# Shaping a nanobody against a Trypanosoma ubiquitin-like domain

The target is a ubiquitin-like domain-containing protein from Trypanosoma, possibly just one domain of it. Its site combines strands, part of a helix and neighbouring loops.

Target sequence: MSETIPVSVQCCEGRFELSVDSNHTLRDVLRQFKREVAALDPINLEEYVVNHEGKLLLDDSVTLQTVGVKKDSVFVLVRKACCPAASPEKDEDDM

Starting nanobody: EVQLVESGGGLVQPGGSLRLSCAASGRIPGIRGEAWYRQAPGKGRELVAGINSGGIIKYADSVKGRFTISRDNAKNTLYLQMNSLRPEDTAVYYCVAVILISDVDPDGFPVYSPYWGQGTLVTVSS

The two are predicted to dock like this:
Amino acid sequence: MSETIPVSVQCCEGRFELSVDSNHTLRDVLRQFKREVAALDPINLEEYVVNHEGKLLLDDSVTLQTVGVKKDSVFVLVRKACCPAASPEKDEDDM
Amino acid sequence: EVQLVESGGGLVQPGGSLRLSCAASGRIPGIRGEAWYRQAPGKGRELVAGINSGGIIKYADSVKGRFTISRDNAKNTLYLQMNSLRPEDTAVYYCVAVILISDVDPDGFPVYSPYWGQGTLVTVSS
């Protein structure tokens, strides 16, 4: 029997609810978000850092318990360009 | 209330075919994306195939060329056609839909949540 808690991941496209295992790491949560919610969207999670309650979580290998995650916690994705719908197709210089 | 019900699983010999169905019922105000996942005993859930709201289709490498995902909008049903089945395809198959649950927040964010079916077992054994 796993312990799950409701959380959300927020980006410029919206807020996405998830139920996560409290024993997982932040990295596990972000991969679950991609798997369950954003699997079909072109998003590179390695280009994001997470903001939780105003603090940047730079080490994604910490457990949710370590960072003090609680019911209804919101993880805000922060990156240089935050809107996937505004991302241009790659150009010749990018290849 | 949204319900997803998978069907079409069963026992099949290697090289055989099955078609899975995922019927969605209830009020569905909007779908961001739909997918099939599978979970073999003792393993994690993995993406098999999915369709986003823009019609972009993605397949896991292990099923490309053998499986085809499709959607019948009139029946509100997602399908997975599985051909050339192998013993390693044995798993419980789940459908998931990422559904809009609130489109009006005074702060301007749509809210989405994934809804999962209960799963249908596919066994490929000689």

Target Q10 to E17 form a pair of strands and their connecting turn, target R35 to V37 are helical, and target A38 to D41 lie in a loop. Residues not marked as the target's belong to the binder, and numbering is sequential along each chain rather than following an antibody scheme. All structures and outcomes here are computed predictions, with no experimental measurements behind them.

## Trial 1

What does F109->W/S113->T in CDR3 do to the starting design?

The design ranks about the same, so the start remains the running best. W109 keeps the phenylalanine's contacts with target Q10 and G14 and also reaches target C11 and C12. T113 only grazes target E17, as serine does. The wider coverage brings this pair no net gain.

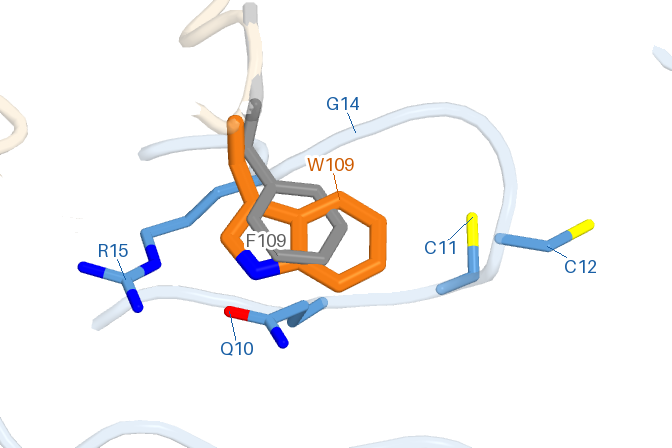
F109->W near target Q10, C11, C12 and G14, with the old side chain gray, the new one orange and target residues blue. Throughout, dashed lines are the polar contacts of just the one model drawn; a bond that most other predictions lack is treated as absent in the text.

## Trial 2

How does Y112->E in CDR3 fare?

It ranks worse and is dropped. Y112 forms backbone hydrogen bonds with the backbone of target R15 and E17 and rests against target F16, whereas the variant cannot be placed reliably. Glutamate has the same backbone groups, so the likely problem is the lost ring or the added charge.

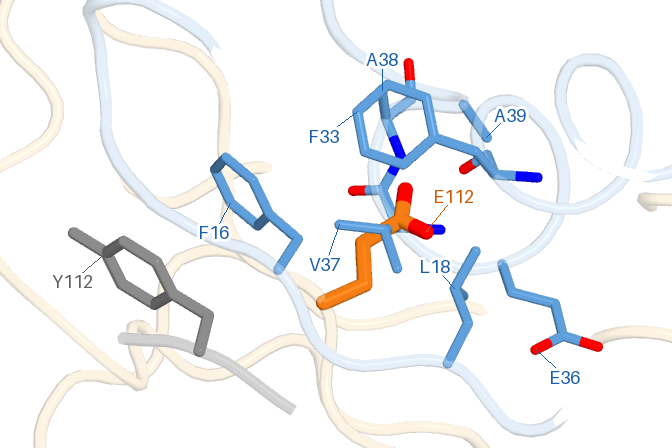
Y112->E, overlaid on the earlier design's pose, near target F16, L18, F33 and V37.

## Trial 3

What follows from S113->N in CDR3?

The modelled interface deteriorates, and serine stays. S113 only brushes target E17, yet with asparagine the binder's placement becomes uncertain. So faint a contact does not explain the loss.

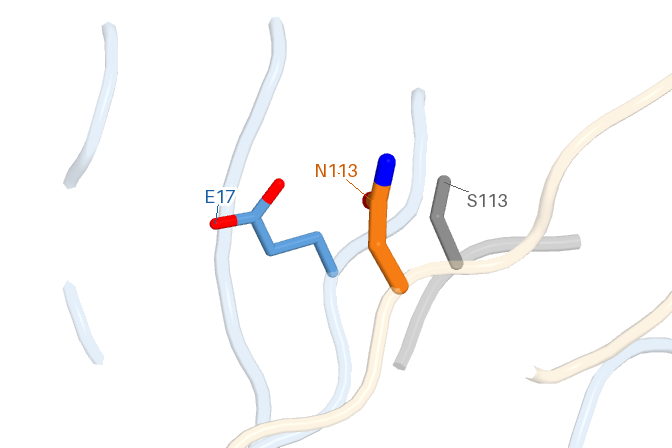
S113->N beside target E17.

## Trial 4

Where does N52->Y in CDR2 leave the design?

It ranks worse, leaving the running best unchanged. N52 lies against target L40, while the tyrosine variant has no dependable pose. The ring may be too bulky beside this target loop.

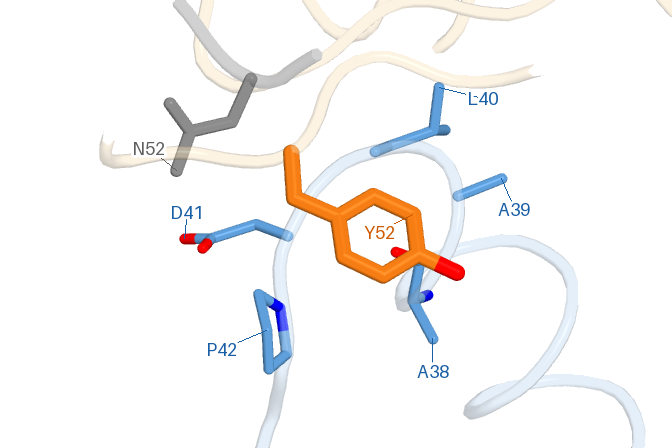
N52->Y beside the target stretch from A38 to P42.

## Trial 5

What is the effect of P29->L in CDR1?

The design ranks better and becomes the running best. Neither residue touches the target consistently, so contacts offer no explanation. Removing proline's backbone restraint might let CDR1 settle differently.

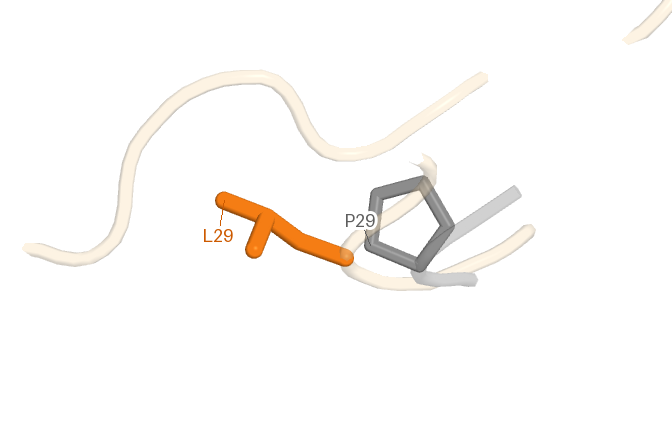
P29->L, with no target residue near enough to show.

## Trial 6

How does G50->Y/K58->D in CDR2 compare with the running best?

The pair ranks worse and is discarded. Y50 leans on target L40, which glycine hardly reaches, but D58 loses the lysine's contact with that same leucine. R32 and N52 gain packing against target D41. Added bulk or the charge reversal could be responsible, and the trial cannot separate them.

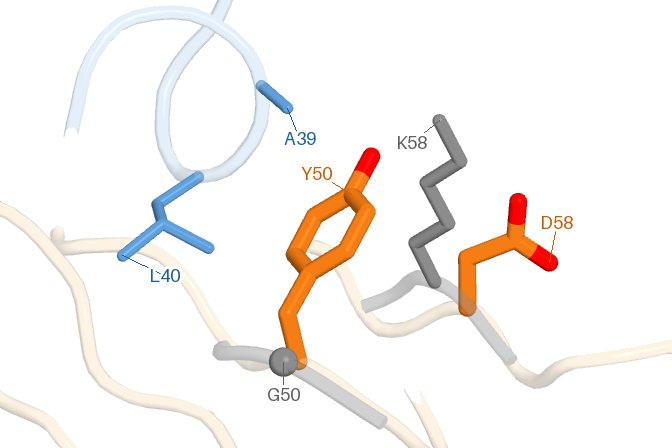
G50->Y/K58->D near target A39 and L40.

## Trial 7

What happens with Y112->H/P114->K in CDR3?

The modelled interface deteriorates sharply, and neither edit is kept. Beforehand, Y112 pairs with the target strand and touches target F16, while P114 sits against target V37. Afterwards, no reliable arrangement emerges. These nonpolar partners probably suit the more polar replacements poorly, though each edit's share is unknown.

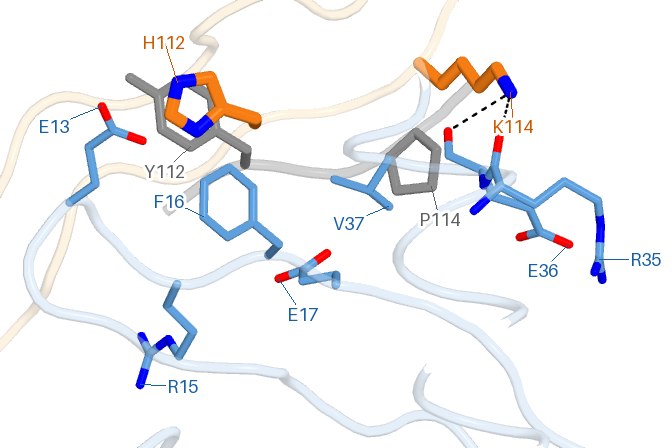
Y112->H/P114->K near target R15, F16, E17 and V37.

## Trial 8

What comes of G33->Q/I101->V, in CDR1 and CDR3 respectively?

The modelled interface improves, and both edits enter the running best. Where glycine has no lasting contact, Q33 hydrogen-bonds to the backbone of target V37 and touches target L40. The shorter V101 retains little of isoleucine's packing against target E17. Meanwhile, K58 trades contact with target L40 for a hydrogen bond to the backbone of target A39. The new bonds plausibly help, but neither edit is tested alone.

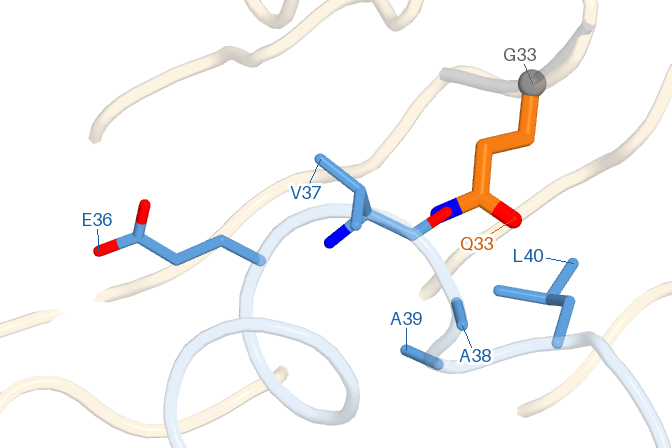
G33->Q beside the target stretch from E36 to L40.

## Trial 9

How does the design respond to V111->D in CDR3?

It ranks worse, so valine remains. V111 rests against target E17, whereas D111 contacts target R15 instead, without a salt bridge. Repulsion between the aspartate and target E17 is a reasonable explanation.

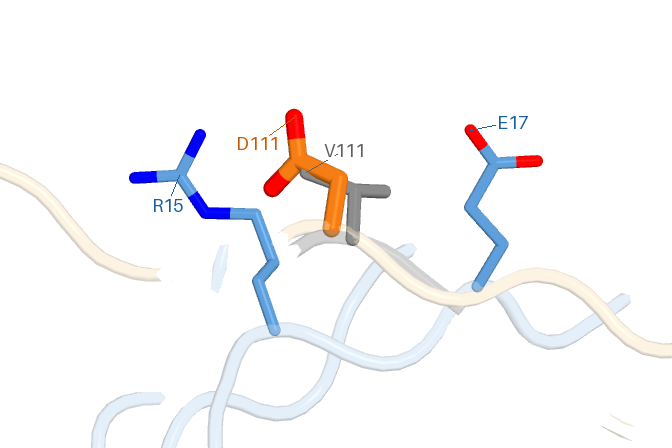
V111->D with target R15 and E17.

## Trial 10

What does V104->L in CDR3 do?

The ranking is essentially unchanged, and the edit is not kept. Neither side chain holds a contact with the target, so the extra carbon presumably has nothing there to cover.

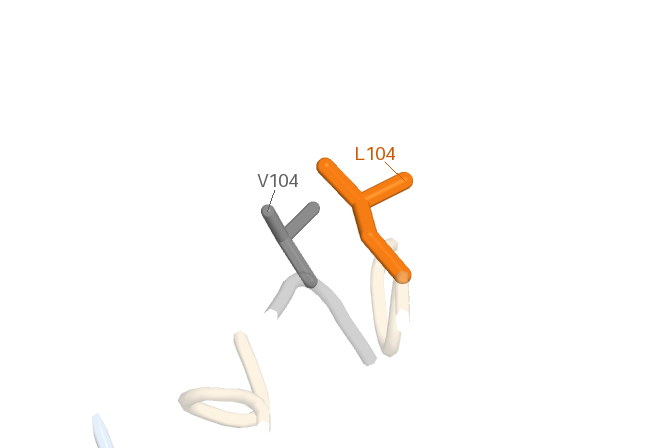
V104->L, with no target residue within drawing range.

## Trial 11

How does R32->Y in CDR1 turn out?

The variant ranks about level, and the running best keeps arginine. R32 forms salt bridges with target E13 and D41 and lies against target E13 and F16. Y32 touches all of these and hydrogen-bonds to target D41. Ring packing and a hydrogen bond apparently make up for the lost charge pairing.

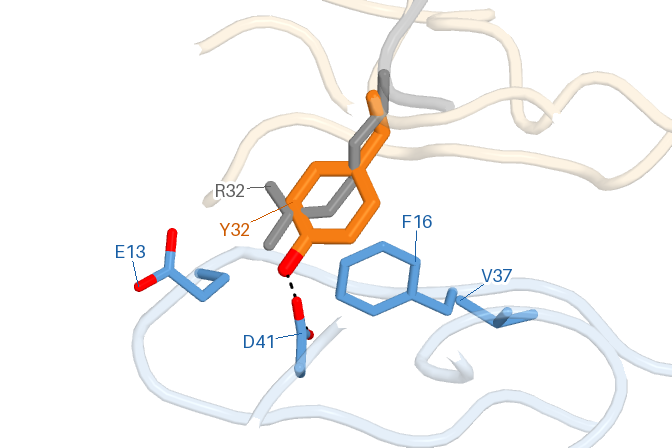
R32->Y among target E13, F16, V37 and D41.

## Trial 12

What results from S102->Q in CDR3?

This design ranks better and takes over as the running best. Serine has no stable target contact, and glutamine only skims target R15. Nearby, V111 gains packing against target R15, and D105 regains the salt bridge it makes with that arginine in the starting design. R32 loses its packing on target E13. The benefit may be indirect, through a better fit of CDR3 around target R15.

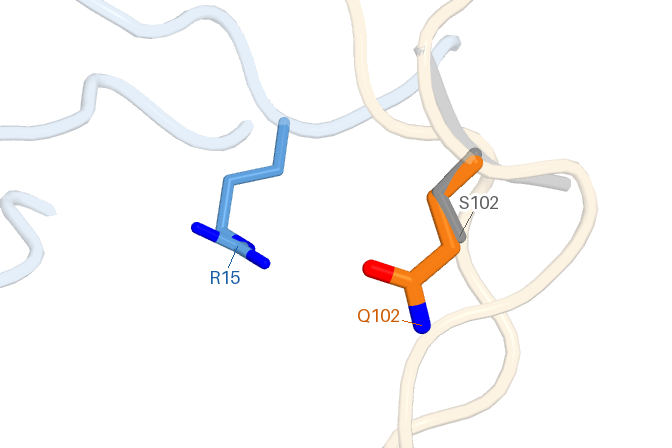
S102->Q near target R15.

## Trial 13

How does Q33->P/I56->T, spanning CDR1 and CDR2, fare?

It ranks far worse and is set aside. P33 touches target L40 but cannot donate glutamine's hydrogen bond to the backbone of target V37. T56 loses isoleucine's faint contact with target L40, and a hydrogen bond from S113 to target E17 disappears. Proline is the likelier cause, although this pair alone cannot establish that.

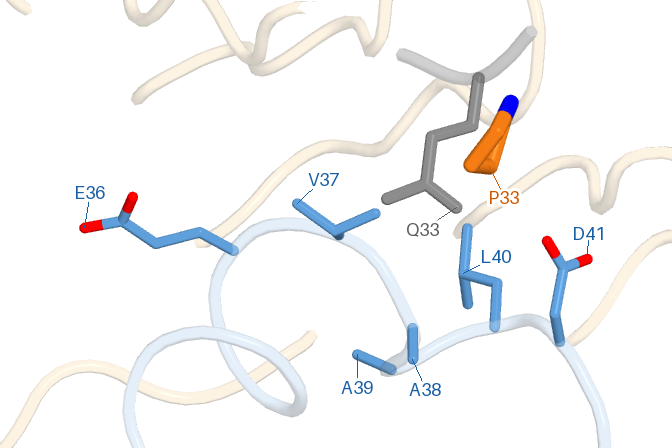
Q33->P beside the target stretch from E36 to D41.

## Trial 14

What happens under R32->K/V98->E, in CDR1 and CDR3?

The modelled interface deteriorates, so the running best stands. K32 keeps the salt bridge to target E13 and the contact with target F16, but loses the bridge to target D41. E98, like valine, meets target V37, while P114 no longer does. Either the lost bridge or a charge against a nonpolar surface could account for the decline.

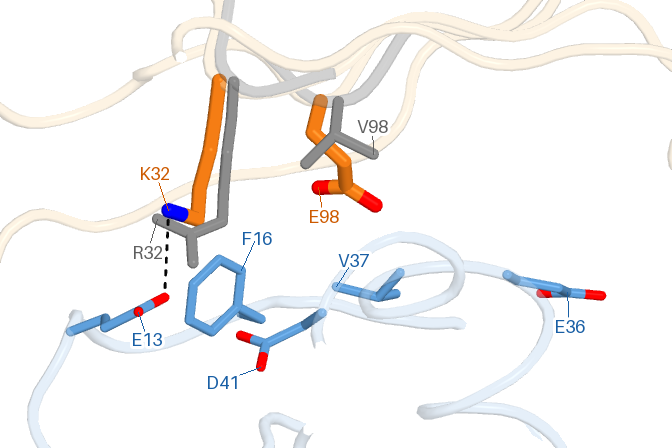
R32->K/V98->E near target E13, F16, V37 and D41.

## Trial 15

Where does I51->L in CDR2 rank?

It comes out about even and is not adopted. Both isomers make only glancing contact with target L40, consistent with a position at the margin of the interface.

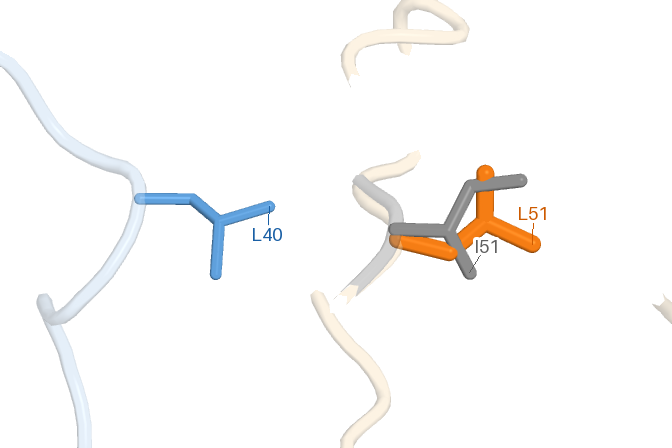
I51->L near target L40.

## Trial 16

What does Q33->P in CDR1 do on its own?

The design ranks far worse, and glutamine stays. Q33 bonds to the backbone of target V37, whereas the proline variant finds no trustworthy placement. This edit is thus enough for a large loss without I56->T. The missing hydrogen bond, a constrained backbone or both may be the reason.

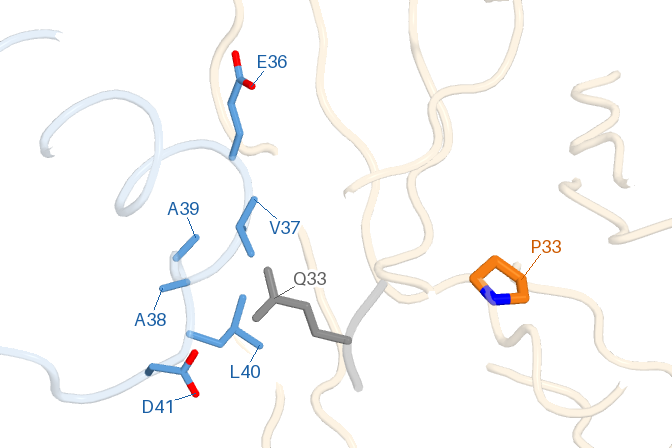
Q33->P, overlaid on the earlier design's pose, beside target E36 to D41.

## Trial 17

What is the consequence of V111->A in CDR3?

The modelled interface deteriorates greatly, and the edit is rejected. V111 spans target R15 and E17, while alanine just grazes target R15, although R32 regains packing against target E13. Together with V111->D, this suggests that the position needs enough uncharged bulk to lie across both long target side chains.

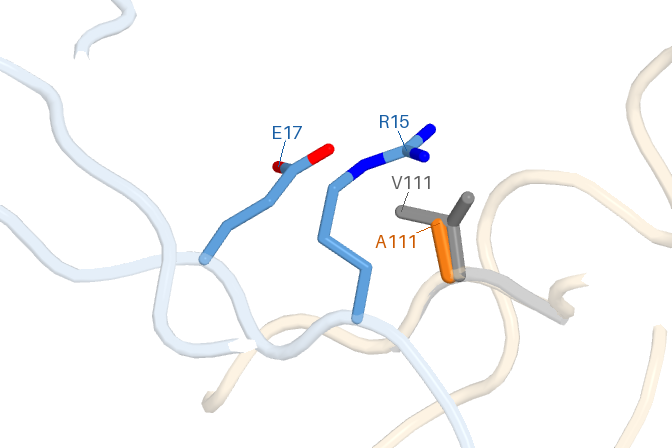
V111->A with target R15 and E17.

## Trial 18

How does V98->W/D105->N in CDR3 compare?

It ranks far worse, and neither edit is carried forward. W98 extends valine's contact with target V37 to target F16, E17, L18 and E36, and hydrogen-bonds to the backbone of target E36. Q33 also gains contact with target L40.

However, N105 loses the salt bridge to target R15, P114 shifts from target V37 to target E17, and S113 and W116 lose their packing on target E17 and E36 respectively. Tryptophan may displace its neighbours, but that cannot be separated from the lost charge.

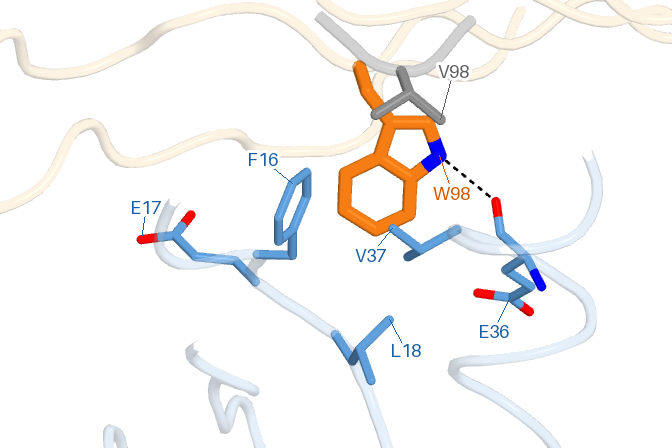
V98->W among target F16, E17, L18, E36 and V37.

## The best design and what the target wants

The overall best carries P29->L/G33->Q/I101->V/S102->Q. It ranks far better than the start, and its interface is predicted with moderate confidence.

Final sequence: EVQLVESGGGLVQPGGSLRLSCAASGRILGIRQEAWYRQAPGKGRELVAGINSGGIIKYADSVKGRFTISRDNAKNTLYLQMNSLRPEDTAVYYCVAVILVQDVDPDGFPVYSPYWGQGTLVTVSS

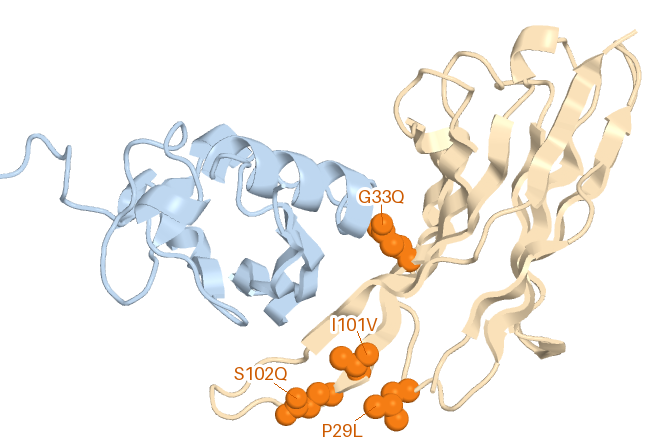
The whole final complex, with the target pale blue, the binder pale orange and side chains that differ from the start as orange spheres.

The predictions favor a CDR3 that pairs with the backbone of target R15 and E17 through P110 and Y112. Along this stretch they favor a branched nonpolar side chain at 111, tyrosine at 112 against target F16, and a small hydroxyl-bearing residue at 113 beside target E17. An aromatic at 109 covers the target turn, while acidic D105 pairs with target R15, with Q102 nearby.

At the helix, the favored design sets compact, nonpolar V98 and P114 against target V37, whose backbone accepts a hydrogen bond from Q33. Framework residues Y37 and W116, never edited, meet target R35 and E36. Arginine or tyrosine at 32 reaches target E13, F16 and D41. In CDR2, N52 touches target L40 and K58 bonds to the backbone of target A39.

The predictions argue against proline at 33, tyrosine at 52, alanine or aspartate at 111, glutamate at 112 and asparagine at 113. Charge or bulk at 98 and lysine at 114 also look unfavorable, though only paired edits test them. Extra contacts are no guarantee of a better predicted interface, especially when existing ones are lost.